Improving a minibinder against antibiotic biosynthesis monooxygenase

The target is antibiotic biosynthesis monooxygenase from Betaproteobacteria.

Target sequence: MDPLAGPVLVTIDYRIDAARGAEFAAVMEATRQARLRLGTRQWHLLRDSAHPSRFVECFMDENWTEHQRRLQRFTVADTKLRIQRMSFHVGGEPPLVRRLIGQGTPSP

Starting binder: MTLAQRYRRLLRRLIRIIDFLLENYPQISPRQRRRLRRLRRRAKRMPDNPGDDEEDDYLELLVEIMIYIQRVINEYGLDEIRRLFDHWFGA

Structure prediction before any mutation:
Amino acid sequence: MDPLAGPVLVTIDYRIDAARGAEFAAVMEATRQARLRLGTRQWHLLRDSAHPSRFVECFMDENWTEHQRRLQRFTVADTKLRIQRMSFHVGGEPPLVRRLIGQGTPSP
Amino acid sequence: MTLAQRYRRLLRRLIRIIDFLLENYPQISPRQRRRLRRLRRRAKRMPDNPGDDEEDDYLELLVEIMIYIQRVINEYGLDEIRRLFDHWFGA
Repeated sequence: MDPLAGPVLVTIDYRIDAARGAEFAAVMEATRQARLRLGTRQWHLLRDSAHPSRFVECFMDENWTEHQRRLQRFTVADTKLRIQRMSFHVGGEPPLVRRLIGQGTPSP
Repeated sequence: MTLAQRYRRLLRRLIRIIDFLLENYPQISPRQRRRLRRLRRRAKRMPDNPGDDEEDDYLELLVEIMIYIQRVINEYGLDEIRRLFDHWFGA
């Protein structure tokens, strides 16, 4: 992968037991703060309007190199959050992670 | 599933990653291989049907193993394992 390829939009699809929505939201607010501290931009948590148990976390890394470095900079606290948010995902399959590379359009 | 049971599921995934490392990467040093085996042994000793009082023990071990696996991945540039790790634990 070109180390300067980017921006990189990361999306993570979660399935969440509706009874745990408030707990999940609290973990994801902490996740937002941690990801922004690590250099991520444009963080959002989105709920599928047609499937109330489905959530998408999305955020932008500046380029592929920064995307890789961010994961290397996880502290103990970041790692605990990673475990906690992953623990809410139901089902046997892991959440779907997509890494989407910007295709030369101007950003605002 | 209770939180402890969800942590157990994640710990089982880490055991599989440790097994993959030990089986496929002979370049990992003997000292690091011993540490990985010790972590794997500790993981296997955790209760199969954990209760709420075991949540913190599971979380602490998960964190310790994840940090160590990440260190090994980074030291040896193990892109295949990095992808597997990200597959099971997100970004």

All structures here are predicted, and every binding outcome is computed from them rather than measured.

Candidate 1. The binder changes H to Y at position 87 and A to P at position 91. H87 rests on target P94, and the backbone of A91 hydrogen-bonds to target R35 and R85. Our model suggests that the pair enhances recognition of the target. Y87 stays on P94, while P91 keeps both hydrogen bonds and also nestles against target I12, L71 and V97. This added nonpolar contact may explain the gain, though neither mutation is tested alone. The candidate becomes the current lead.

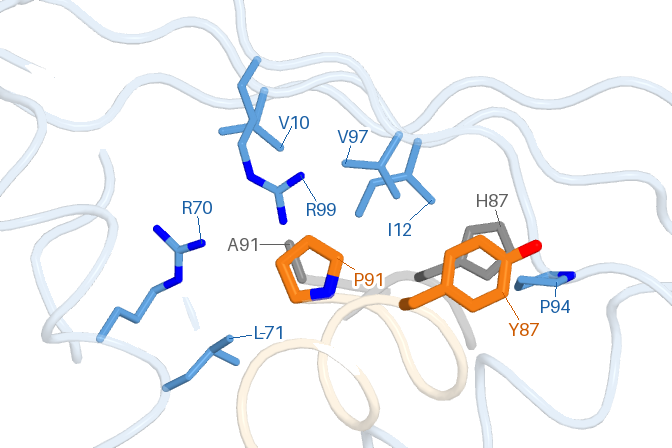
A to P at position 91 and H to Y at position 87, with old side chains in gray, new ones in orange, and target residues including I12, L71, P94 and V97 in blue. Dashes in these pictures mark polar contacts in a single prediction; a bond that most other predictions lack is treated as absent in the text.

Candidate 2. The mutations are M to W at position 1, L to N at position 10 and V to Y at position 63. M1 grazes target R20, L10 lies against target S87, and V63 meets target K80 and I83. The predicted effect on affinity is strongly detrimental, so the lead stands. W1 finds no steady partner, N10 hydrogen-bonds to S87, and Y63 trades I83 for target V76. One new hydrogen bond probably cannot repay the disturbed nonpolar packing.

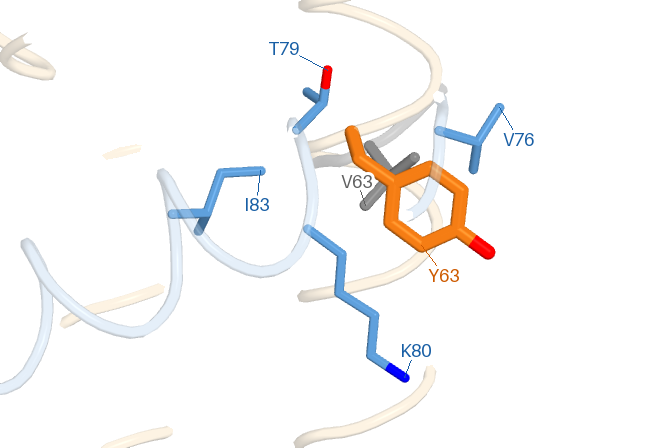
V to Y at position 63, with target V76, T79, K80 and I83.

Candidate 3. This one changes V to G at position 63 and Q to H at position 70. V63 sits on target K80 and I83, while Q70 only brushes target Q72 and R82. Its affinity is estimated to be lower than the current lead's, and it is dropped. G63 hardly reaches the target, and H70 makes no lasting contact. Glycine removes a packing side chain and tends to destabilize helices, either of which could contribute.

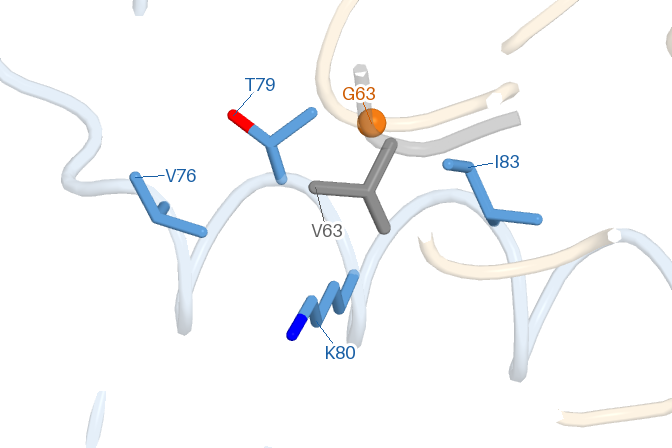
V to G at position 63, with target T79, K80 and I83.

Candidate 4. The first helix changes R to Y at position 6, L to D at position 10 and R to D at position 13. R6 and L10 both touch target S87, and R6 and R13 hydrogen-bond to the backbone of target S87 and G92, respectively. Our model suggests that these mutations hinder recognition, and they are discarded. Y6 still leans on S87, but both aspartates disengage. Short acidic side chains seem poor substitutes for the lost packing and hydrogen-bond donors.

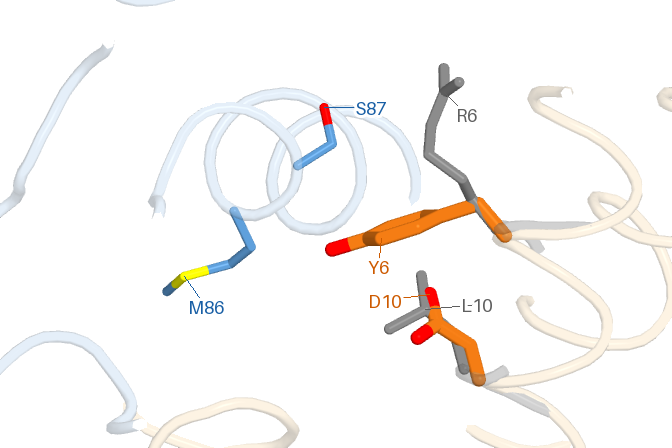
R to Y at position 6 and L to D at position 10, near target M86 and S87, with the old binder laid onto the new pose.

Candidate 5. The binder changes Y to M at position 7, I to F at position 67 and Y to V at position 87. Y7 contacts target I83 and S87, I67 contacts target V76 and T79, and Y87 contacts target P94. No appreciable effect on affinity is expected, and the lead is kept. M7 retains only S87, F67 shifts onto target T75 and V76, and V87 barely reaches P94. New contacts from binder L3 to target R20, S87 and F88 may offset the losses.

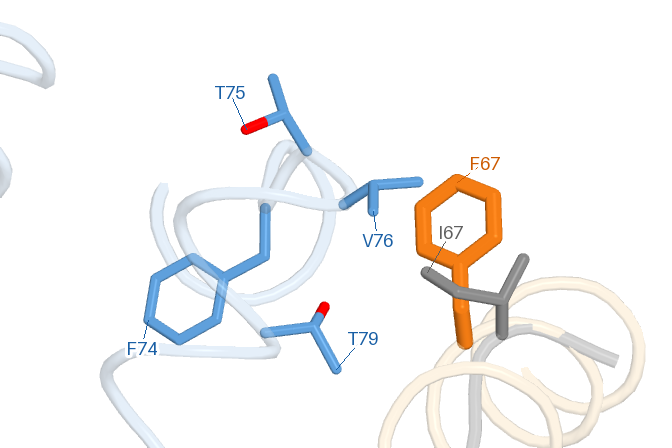
I to F at position 67, with target T75, V76 and T79.

Candidate 6. The mutations are R to Y at position 13, L to F at position 59 and F to M at position 89. R13 hydrogen-bonds to the backbone of target G92, L59 covers target K80, I83 and Q84, and F89 lies against target R82. This variant's affinity is estimated to be higher than the current lead's, and it takes over. F59 rests on K80 and I83, while Y13 and M89 touch the target only lightly. Elsewhere, binder L10 reaches target M86, Q70 hydrogen-bonds to the backbone of target F74, and N74 meets target Q72. The gain may come from a better overall fit, with no single mutation clearly responsible.

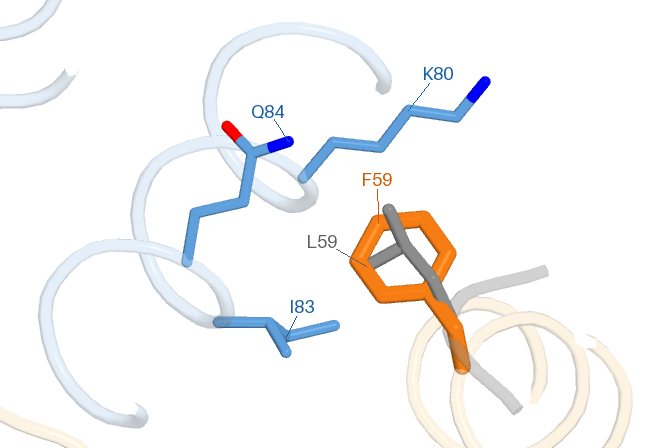
L to F at position 59, with target K80, I83 and Q84.

Candidate 7. This one changes L to K at position 62, R to D at position 82 and D to G at position 86. L62 sits on target I83, binder R82 skims target Q68 and L71, and D86 forms salt bridges with target R82 and R99. Our model suggests that the trio severely hinders recognition, so it is dropped. K62 scarcely touches I83, D82 has no steady contact, and G86 cannot pair with either arginine. Losing both salt bridges is a plausible cause, though the other mutations may add to it.

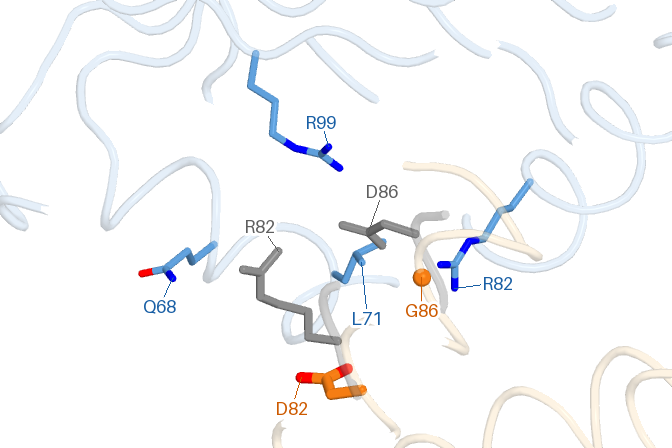
D to G at position 86 and R to D at position 82, with target Q68, L71, R82 and R99.

Candidate 8. The binder changes L to A at position 62 and D to L at position 86, again altering the partners of target I83 and the two arginines. The modelled effect on affinity is strongly detrimental, and the lead is unchanged. A62 barely reaches I83, while L86 settles against target L71. That nonpolar contact apparently cannot replace a negative charge beside target R82 and R99.

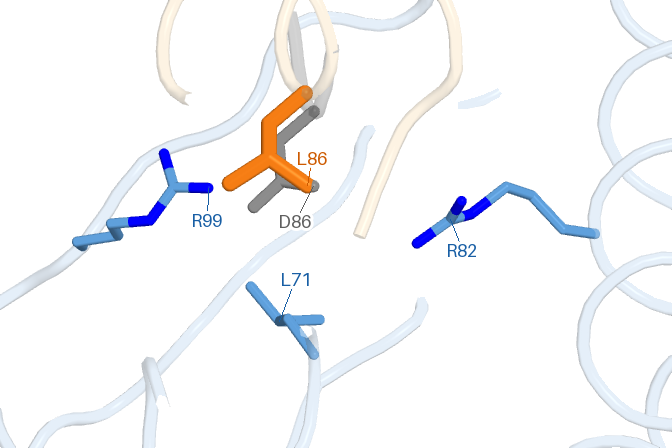
D to L at position 86, with target L71, R82 and R99.

Candidate 9. The mutations are N to H at position 74 and R to M at position 82. N74 touches target Q72, and binder R82 grazes target Q68 and L71. Affinity is estimated to be close to that of the current lead, which stays. H74 keeps Q72, and M82 fits more closely against Q68 and L71. Extra packing here seems to add little.

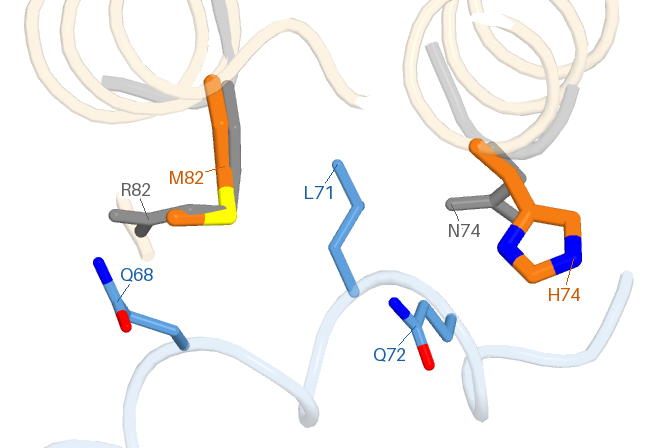
R to M at position 82 and N to H at position 74, with target Q68, L71 and Q72.

Candidate 10. The third helix changes M to Y at position 66 and Q to L at position 70. M66 lies across target T79, R82 and I83, and Q70 hydrogen-bonds to the backbone of target F74. Our model suggests that the pair greatly hinders recognition, and it is set aside. Y66 keeps its neighbors and adds a hydrogen bond to target R82, but L70 disengages and binder D86 loses its salt bridge to target R99. A rigid ring may disturb the nearby polar contacts, and leucine cannot supply glutamine's hydrogen bond.

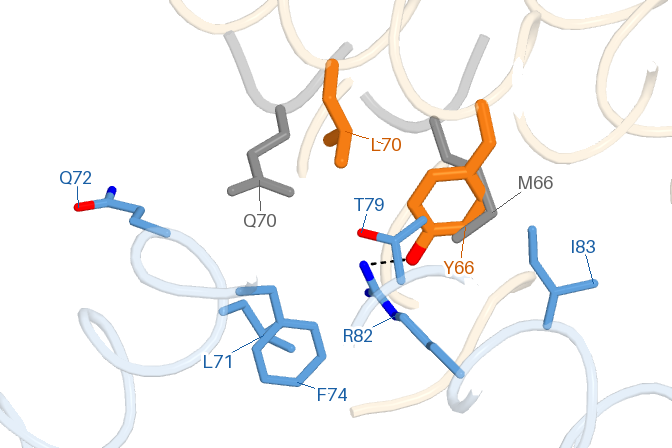
M to Y at position 66 and Q to L at position 70, with target F74, T79, R82 and I83.

Candidate 11. This one changes R to E at position 6 and L to A at position 10. R6 hydrogen-bonds to the backbone of target S87 but lies near the like-charged target R20, and L10 touches target M86 and S87. The predicted effect on affinity is detrimental, so the lead holds. Neither new residue makes steady contact, and binder Y7 and R9 each lose an interaction. Any relief of charge repulsion appears outweighed by the first helix loosening its grip.

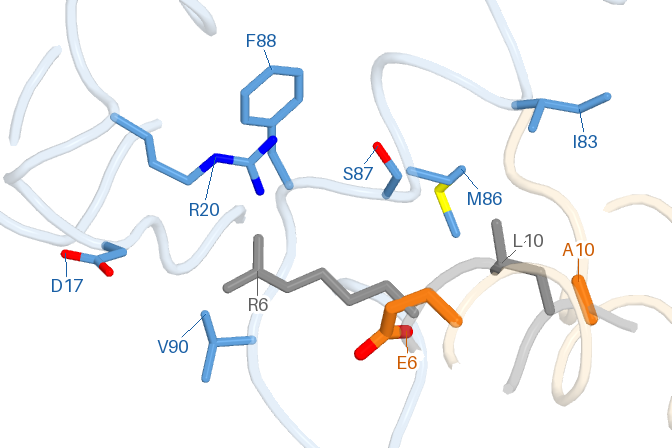
R to E at position 6 and L to A at position 10, with target R20, M86 and S87.

Candidate 12. The binder changes R to M at position 6 and P to K at position 91. R6 engages target S87, while P91 fits against target I12 and V97 and hydrogen-bonds through its backbone to target R35 and R85. Affinity is estimated to be far lower than the current lead's, and both mutations are discarded. M6 touches S87 without the hydrogen bond. K91 gives up all of proline's contacts and lies against target R82. A displaced tail and repulsion between positive charges probably contribute.

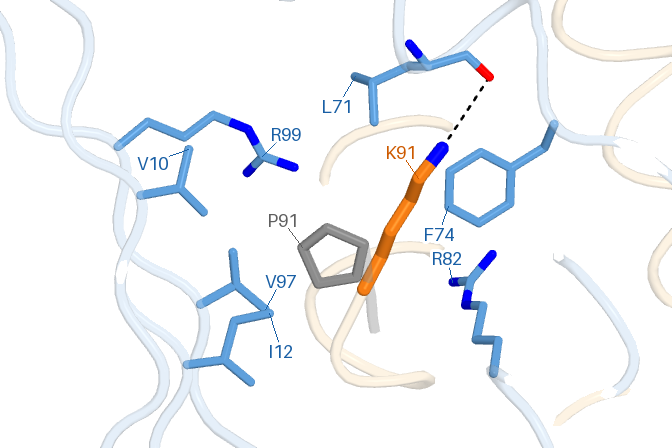
P to K at position 91, with target I12, R82 and V97.

Candidate 13. The mutations are R to V at position 12, L to A at position 62 and I to A at position 81. Only L62 has a steady partner, target I83. Our model suggests that they leave recognition about the same, and the lead is retained. V12 and A81 make no steady contact, and A62 only brushes I83, which binder L10 now reaches. Since alanine is tolerated here, the mutation at position 86 is the likelier cause of candidate 8's predicted loss.

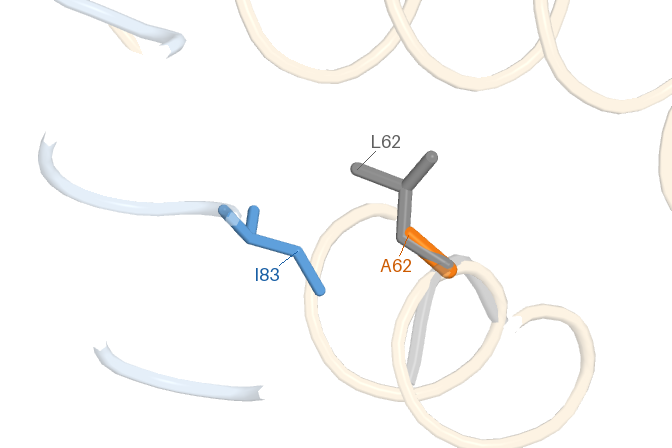
L to A at position 62, with target I83.

Candidate 14. This one changes Y to R at position 13, E to D at position 60 and M to L at position 89. Y13 skims target G92 through P94, E60 has no steady partner, and M89 grazes target R82 and M86. Little effect on affinity is expected, so the lead stays. R13 regains its hydrogen bond to G92 and touches P94, while D60 and L89 behave like their predecessors. Tyrosine at position 13 therefore seems unnecessary for candidate 6's gain.

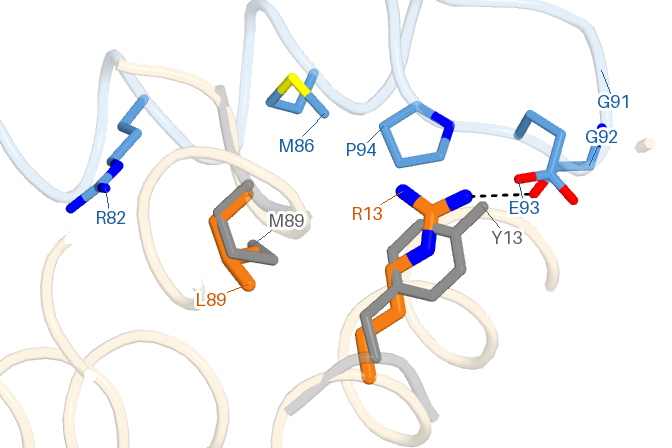
Y to R at position 13 and M to L at position 89, with target R82, M86, G92 and P94.

Candidate 15. The binder changes M to F at position 66, R to I at position 82 and Y to R at position 87. M66 spans target T79, R82 and I83, binder R82 brushes target Q68 and L71, and Y87 rests on target P94. Affinity is estimated to be much lower than the current lead's, and the candidate is dropped. F66 keeps the same neighbors and I82 meets L71, but R87 barely touches P94 and binder Q70 loses its hydrogen bond. These contacts do not fully explain so large a loss, though a ring at position 66 again accompanies one.

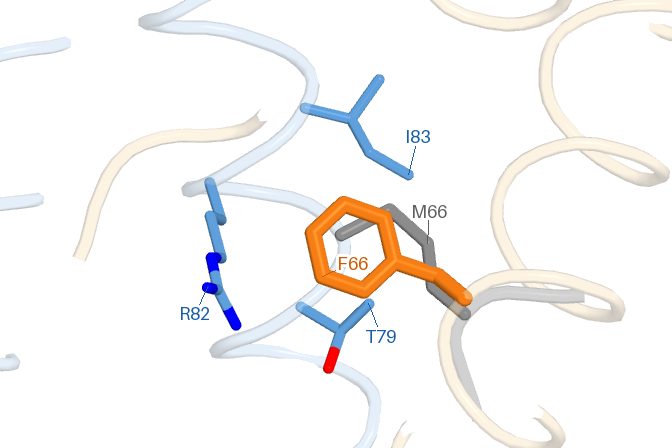
M to F at position 66, with target T79, R82 and I83.

Candidate 16. The mutations are Y to E at position 25 and R to A at position 83. Y25 has no steady target contact, and R83 sits near the like-charged target R99. Our model suggests that the pair does not noticeably affect recognition, and the lead is kept. Neither replacement engages the target, so the repulsion removed was probably minor.

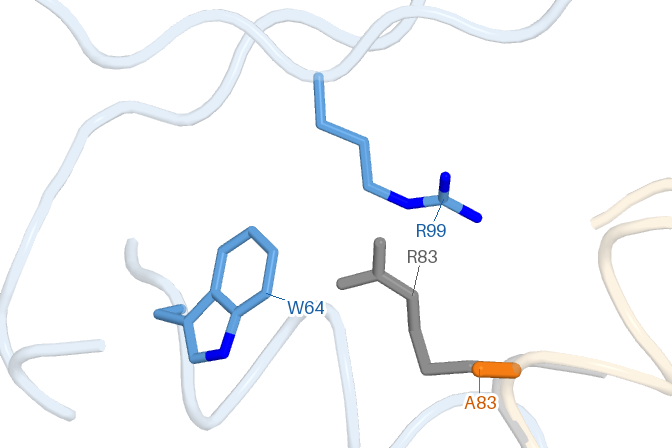
R to A at position 83, with target W64 and R99.

Candidate 17. This one changes N to M at position 74 and Y to F at position 87, where the old residues touch target Q72 and P94, respectively. No real effect on affinity is expected, and the lead remains. Both contacts persist, suggesting that neither the amide nor the hydroxyl is needed.

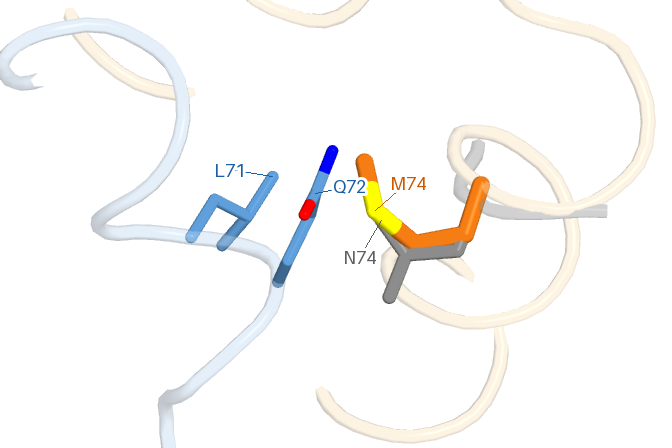
N to M at position 74, with target L71 and Q72.

The best design overall is candidate 6, which is predicted to bind better than the start and has a confidently modelled interface. It carries Y13, F59, Y87, M89 and P91.

Final binder: MTLAQRYRRLLRYLIRIIDFLLENYPQISPRQRRRLRRLRRRAKRMPDNPGDDEEDDYFELLVEIMIYIQRVINEYGLDEIRRLFDYWMGP

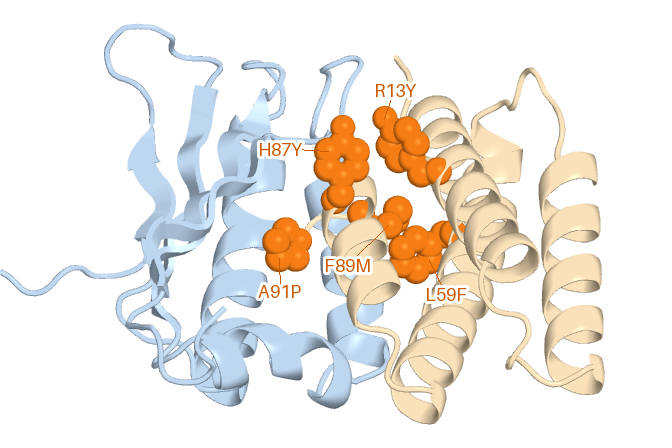
The whole final complex, with the target in pale blue, the binder in pale orange, and side chains that differ from the start as orange spheres.

For this target, the predictions favor nonpolar packing along the helix bearing target T79, K80 and I83. On the binder, that means F at position 59, a compact V at 63 and a flexible M at 66. They also favor three sets of polar contacts: binder D86 paired with target R82 and R99, binder Q70 bonded to the backbone of target F74, and binder R6 and R9 reaching the target backbone from S87 to G91. Binder L10 covers target M86 and S87, and P91 tucks against target I12 and V97 while its backbone engages target R35 and R85.

The predictions disfavor removing the acid at binder position 86, and they disfavor lysine at 91, rings at 66, glycine or tyrosine at 63, and small or polar residues at 10. Positions 13, 74 and 83 appear more forgiving. Because every candidate combines mutations, these preferences for individual positions remain inferences.